Designing a minibinder against a GrpB family protein

A lone tryptophan sits in a strand of the target, a GrpB family protein from Anaerolineaceae. That strand, with nearby helices and loops, forms the site for a 93-residue minibinder. All structures and binding outcomes here are computed, not measured.

Target: MLVADAAIGIILEELTEVWIEHIGSTAVPGLAGSGIIDLMLISSPDQIEPVQKALDRLGFQQPHPNDPLSSTPLVRVASMPYEGKSYLINLYIVDKDSPRVNQFRTFRDRLRLDPAFRSAYQDLKRSFFARGSLSPSEYTRVKSEFIQRALS

Starting binder: DERRRRRLRRAFARLYRLAKRYVRENYGDEFSLDSVRVSNSGELRVEFAKPDGSTYISAVIEYDIDTGSYSIEYYREYRDEDGNYVRELIGVR

Predicted starting complex, target first:
Amino acid sequence: MLVADAAIGIILEELTEVWIEHIGSTAVPGLAGSGIIDLMLISSPDQIEPVQKALDRLGFQQPHPNDPLSSTPLVRVASMPYEGKSYLINLYIVDKDSPRVNQFRTFRDRLRLDPAFRSAYQDLKRSFFARGSLSPSEYTRVKSEFIQRALS
Amino acid sequence: DERRRRRLRRAFARLYRLAKRYVRENYGDEFSLDSVRVSNSGELRVEFAKPDGSTYISAVIEYDIDTGSYSIEYYREYRDEDGNYVRELIGVR
């Protein structure tokens, strides 16, 4: 969790007029996970381009074309060293009026509040890791199905 | 004008770290960072959540870029047994 705190501190050195939330499974203390940090950055539509430029100056990059995230709009990725390890950060830039804001919040809040949903997600991740490597499309499909169930 | 924005951003980065320190020292690892909101008007809000999302600690920060002075109010926020939203001042700086 301290990695997310540090990453946000760095982002605040370049940006104001934004709302940043820790989302995804790393926003749920005690939940086993991949170690990839998911952050949502909410801004008004007219600030999205300046936000992207600021993130580029900080060293965030567009996802590699082969990454499943490359099909996700307005996402930036970074690798951040912390206490001798390297952590991956996915930063989702979201228009404040986008339904994605509530989708990200609902998923995180269900992981926090619903033990059965949390256990189901952990079982899914264990099966994912037990297979060794999955194709990018298979990973995306599995995760999307689970997020869709959280929205229903 | 860019000089003002840079000073504001630098101040917010410092105040953000101060709020994290206060919550860590007073509540330990019970709360983790949930969200940060910053504005060009000198307002910064940092929210920390319990693992189950039932309780938040909010640091509500105002920074006056012209004087360099600031204030921080710390709140505990939760819903009671009847579902009513409760916001309780627990600290100031």
């Amino acid at each position: 969790m301290l990695v997310a705190d540090a990453a946000i501190g760095i982002i605040l050195e370049e940006l104001t007029e934004v709302w940043i939330e820790h989302i995804g499974s790393t926003a749920v203390p005690g939940l086993a996970g991949s170690g990839i940090i998911d952050l949502m950055l909410i801004s008004s539509p007219d600030q999205i381009e300046p936000v992207q430029k600021a993130l580029d100056r900080l060293g965030f990059q567009q996802p590699h074309p082969n990454d499943p995230l490359s099909s996700t709009p307005l996402v930036r990725v970074a690798s951040m060293p912390y206490e001798g390890k390297s952590y991956l950060i996915n930063l989702y830039i979201v228009d404040k009026d986008s339904p994605r804001v509530n989708q990200f919040r609902t998923f995180r809040d269900r992981l926090r509040l619903d033990p059965a949903f949390r256990s189901a997600y952990q079982d899914l991740k264990r099966s994912f890791f037990a297979r060794g490597s999955l194709s990018p499309s298979e990973y995306t499909r599995v995760k999307s199905e689970f997020i869709q169930r959280a929205l229903s | 004008d860019e000089r003002r924005r840079r000073r504001l951003r630098r101040a917010f980065a410092r105040l953000y770290r101060l709020a994290k320190r206060y919550v860590r020292e007073n509540y330990g690892d019970e709360f983790s960072l949930d969200s940060v909101r910053v504005s060009n008007s000198g307002e910064l809000r940092v929210e920390f959540a319990k693992p189950d999302g039932s309780t938040y600690i909010s640091a509500v920060i105002e920074y006056d870029i012209d004087t360099g002075s600031y204030s921080i109010e710390y709140y505990r926020e939760y819903r009671d047994e009847d579902g009513n939203y409760v916001r309780e001042l627990i600290g100031v700086r």

The binder's first strand pairs with the target's backbone from E17 to H22, running past the tryptophan, W19, while its first helix lies against the target's N-terminal helix. Each variant adds swaps to the current lead, the best design so far.

Binder helix residue Y16 touches target I8, G9 and L12 and hydrogen-bonds to D5's backbone, while binder strand residue L33 touches target D5 and I8. Tighter or looser binding after Y16F and L33I?

Tighter, by prediction, and this becomes the current lead. F16 keeps the packing without the hydrogen bond, and I33 adds a backbone bond to target D5. Neither swap can be credited alone.

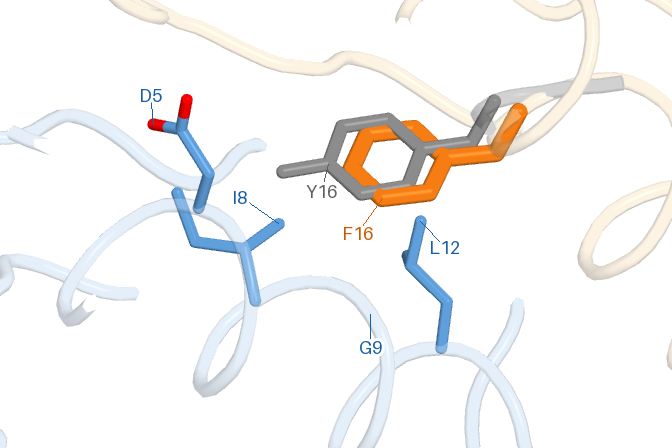
Y16F, with the old side chain gray, the new one orange, and target D5, I8, G9 and L12 blue. Throughout, dashed lines are the polar contacts of just the one model drawn; the text follows the consensus of the predictions, so the two can differ.

Binder strand residue V36 rests on target I8 and L12 and pairs with I20, while binder loop residue N40 bonds to target T16 and E17. Could V36Y with N40R weaken the interaction?

Yes, it is predicted to weaken greatly. The binder adopts another pose, with Y36 against target P68, F129 and L134, and R40 near target P63. Larger side chains may not fit the original site.

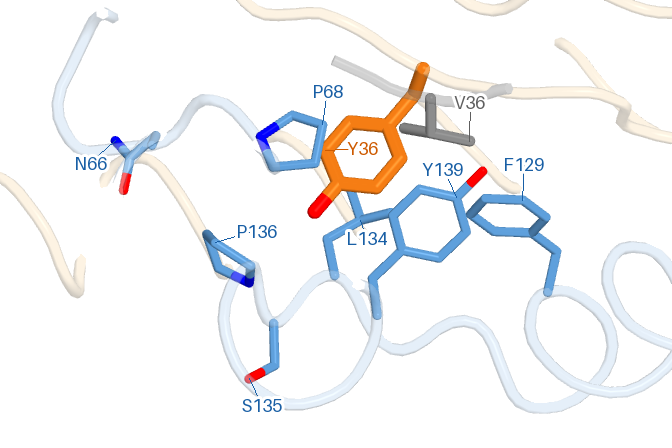
V36Y near target P68, F129 and L134, with the old binder laid onto the new pose.

Binder helix residue L8 makes no steady target contact. I'm worried L8F might wreck binding. Should I be?

Yes, binding is predicted to worsen. F8 finds no steady partner either, and the salt bridge from binder R24 to target D5 disappears. The contacts offer no direct explanation.

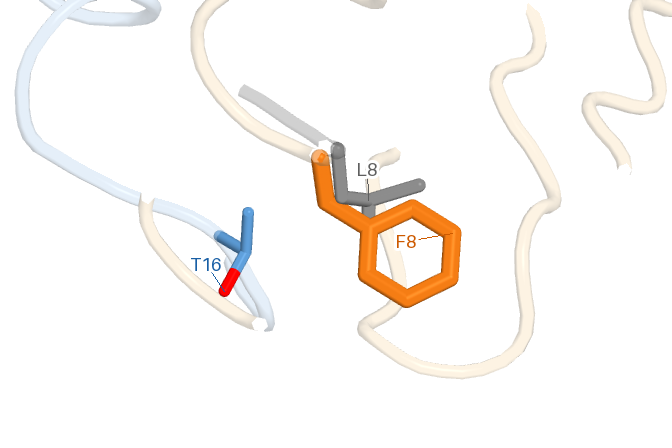
L8F near target T16.

Binder helix residue K20 only grazes target D5. Tighter or looser after K20I?

Neither, really, in the model, so lysine stays. The isoleucine touches target D5, but binder I33 loses its bond to D5 and its contact with target I8, perhaps an even trade.

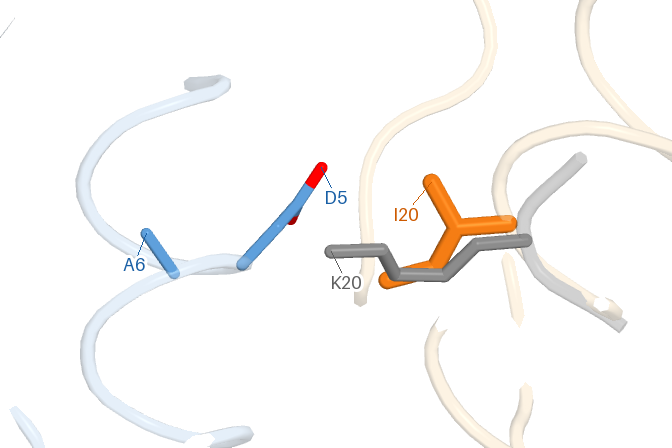
K20I near target D5 and A6.

Binder helix residue R24 touches target L2 and forms a salt bridge with D5, while binder strand residue R37 lies against target W19. Could R24Y with R37G weaken the interaction?

Yes, weaker binding is expected. Y24 hydrogen-bonds to target D5, and G37 hardly reaches the tryptophan. Losing the charge pair, the side chain against the ring, or both may be responsible.

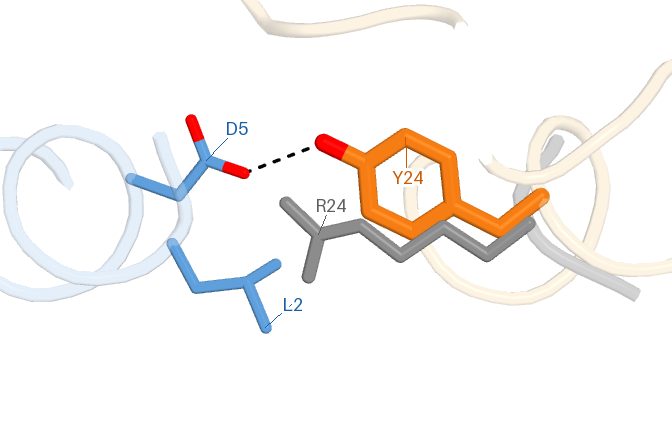
R24Y near target L2 and D5.

Binder strand residue S32 hydrogen-bonds to the backbone of target M1. Should I worry that S32W might wreck binding?

No, predicted binding holds about level, and the swap is not kept. W32 spreads over target M1, A27, V28 and P29, which may merely compensate for the lost hydrogen bond.

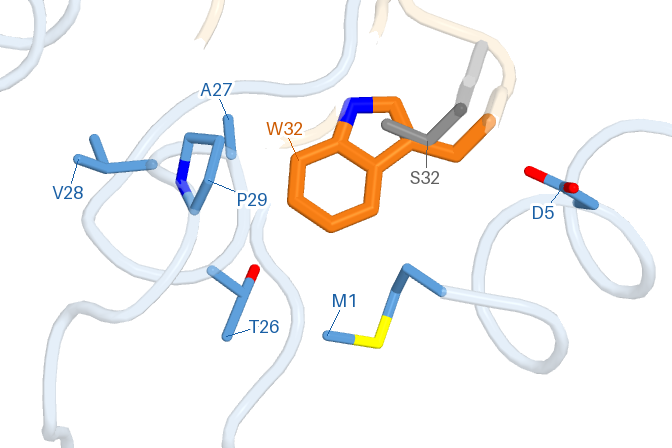
S32W near target M1, A27, V28 and P29.

Binder R24 still meets target L2 and D5, and binder R37 meets target W19. Tighter or looser after R24N and R37W?

Looser, the model predicts. W37 touches target E17, V18 and W19, but N24 has no steady contact. Both variants replacing these arginines fare worse, though neither reveals which one matters.

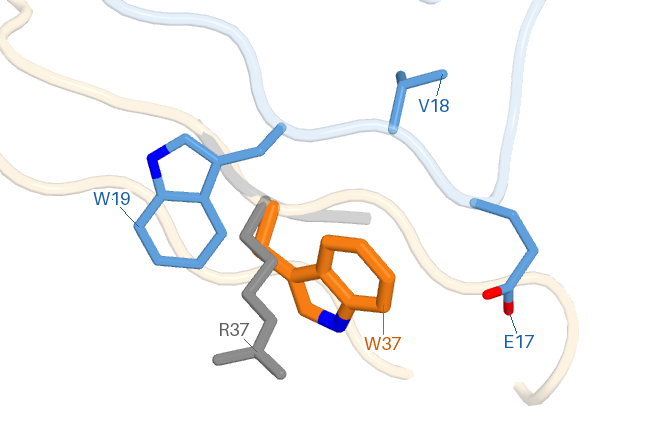
R37W near target E17, V18 and W19.

Binder V36 touches target I8 and L12, and its strand neighbor V38 touches target L12, T16 and V18; both pair with the target's backbone. Could V36W with V38N weaken the interaction?

Yes, the predicted loss is large, and the binder can no longer be placed with confidence. A bulky ring at 36 is again a suspect, though the asparagine may contribute.

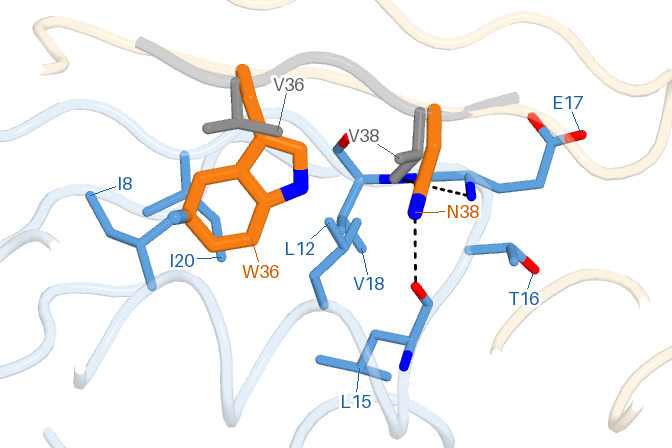
V38N and V36W with target I8, L12, T16, V18 and I20.

Binder V38 nestles among target L12, T16 and V18. Should I worry about a swap as small as V38I?

Yes, binding is predicted to worsen. I38 keeps the same partners and backbone bonds, so the contacts don't explain it. The extra carbon may crowd a snug space.

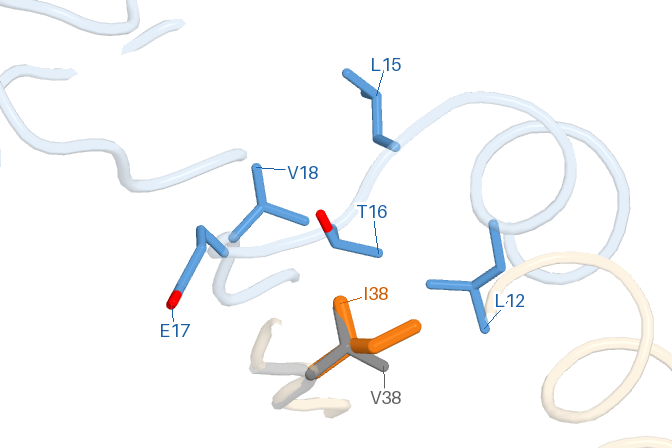
V38I near target L12, T16, E17 and V18.

Binder strand residue D34 pairs with the backbone of target H22 and forms a salt bridge with target R112. Tighter or looser after D34N?

Much tighter, by prediction, making this the current lead. N34 keeps the pairing and hydrogen-bonds to target R108 and R112. A neutral amide may cost less to remove from water than a carboxylate, while still accepting bonds from arginine.

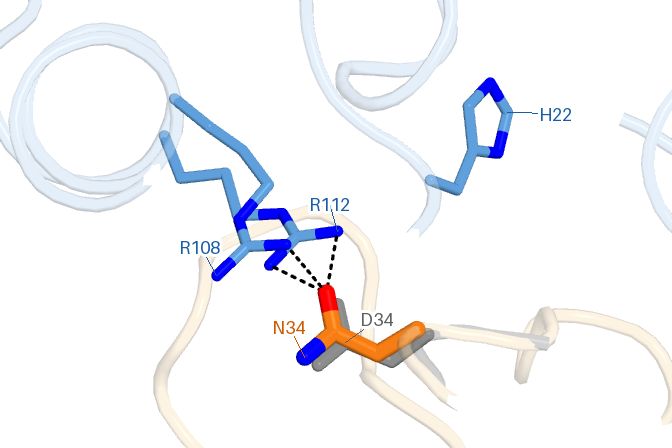
D34N near target H22, R108 and R112.

Binder F16 now touches target G9 and L12, while N34 engages target H22 and both arginines. Could F16H with N34H weaken the interaction?

Yes, modelled binding falls sharply. H16 only brushes target D5 and G9, and H34 loses the bond to target R108. Poorer hydrophobic packing and the missing bond could both contribute.

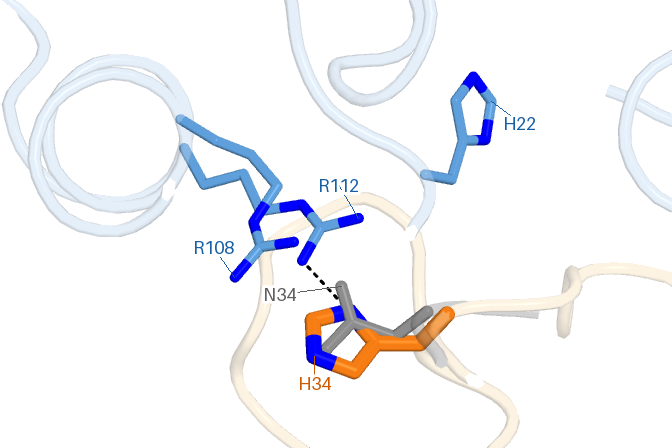
N34H near target H22, R108 and R112.

Binder helix residue R9 bonds to the backbone of target E13 and touches E13, E14 and T16. I'm worried R9A might wreck binding. Should I be?

Yes, binding is expected to worsen. A9 scarcely reaches the target, and although binder R5 gains a bond to target E14's backbone, binder S39 and N40 lose theirs to target T16. This end of the interface may loosen.

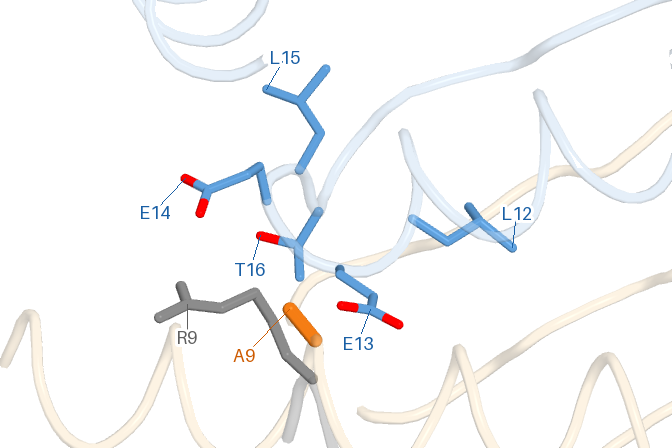
R9A near target E13, E14 and T16.

Binder L8 now touches target T16, and binder I33 touches target D5. Tighter or looser after L8M and I33A?

Neither, really, by prediction, so the current lead stands. M8 grazes target T16, and A33 bonds to target D5 through its backbone, suggesting that position 33 can manage without a large side chain.

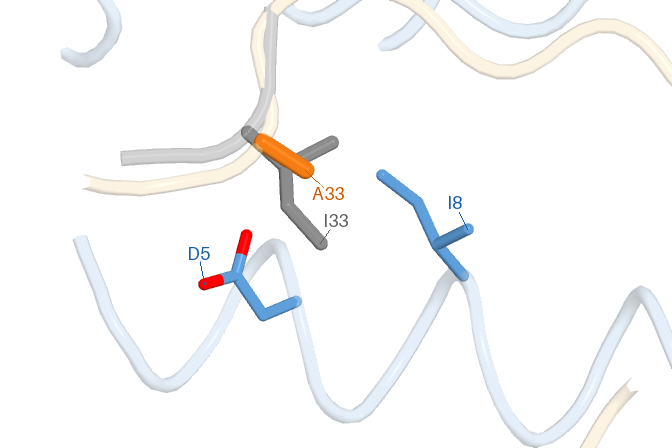
I33A near target D5 and I8.

Binder R9 meets target E13, E14 and T16, while binder V38 meets target L12 and T16 through V18. Could R9A with V38T weaken the interaction?

Unlikely; the pair is predicted to strengthen it, and both swaps enter the current lead. A9 touches target E13. T38 stays paired with target V18 and adds side-chain hydrogen bonds to the backbone of T16 and V18. Since R9A alone hurts, threonine probably drives the gain, offering a hydroxyl at about valine's size.

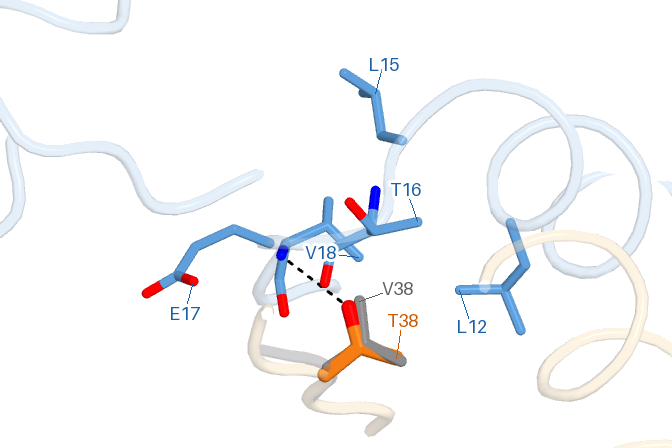
V38T near target L12, T16, E17 and V18.

Binder F16 now covers target D5, I8, G9 and L12, and binder I33 touches target D5. Should I worry about F16Y and I33L, which restore the starting residues?

No, they seem to leave predicted binding alone, and they are not kept. Y16 regains its bond to target D5's backbone, and L33 reaches target I8. The earlier advantage of F16 and I33 apparently depends on the rest of the design.

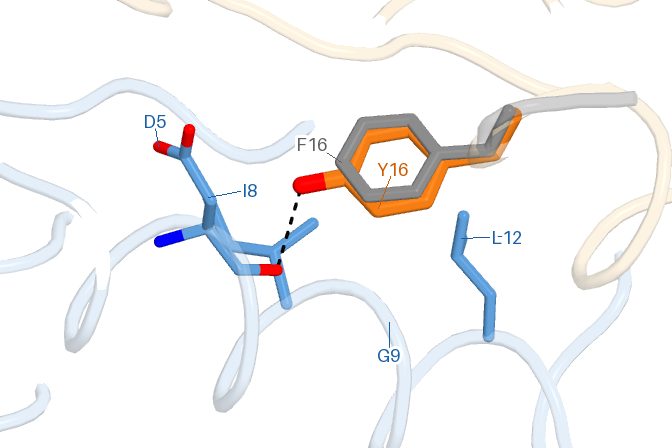
F16Y near target D5, I8, G9 and L12.

The best design overall carries R9A, Y16F, L33I, D34N and V38T. Its interface is confidently modelled, and it is predicted to bind far better than the start.

Final binder: DERRRRRLARAFARLFRLAKRYVRENYGDEFSINSVRTSNSGELRVEFAKPDGSTYISAVIEYDIDTGSYSIEYYREYRDEDGNYVRELIGVR

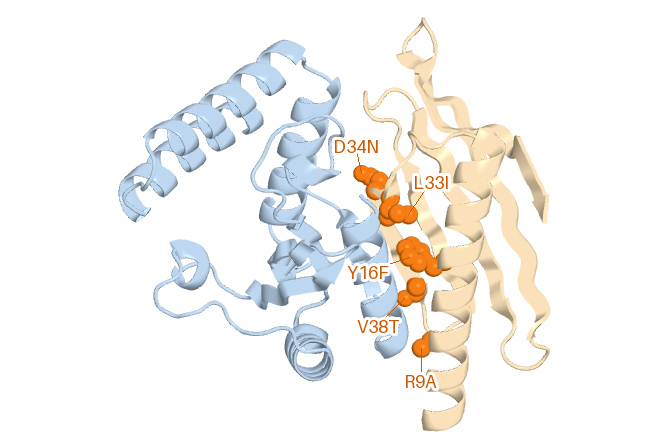
The final complex, with the target pale blue, the binder pale orange and the changed side chains as orange spheres.

What does this target want from a binder? The predictions favor a strand, binder positions 34 to 39, paired with the target's backbone from H22 to T16. They prefer asparagine at 34, facing target R108 and R112, and threonine at 38, bonding to the target's backbone. Compact valine remains at 36, against target I8 and L12. On the binder's helix, phenylalanine or tyrosine at 16 covers the same hydrophobic patch. Binder positions 20, 32 and 33 look more forgiving.

The predictions disfavor phenylalanine at binder position 8, isoleucine at 38, replacing R24 and R37 together, and alanine at 9 without threonine at 38. Large aromatics at 36, asparagine at 38, arginine at 40 and histidine at 16 or 34 also look risky, though each appears only alongside another swap.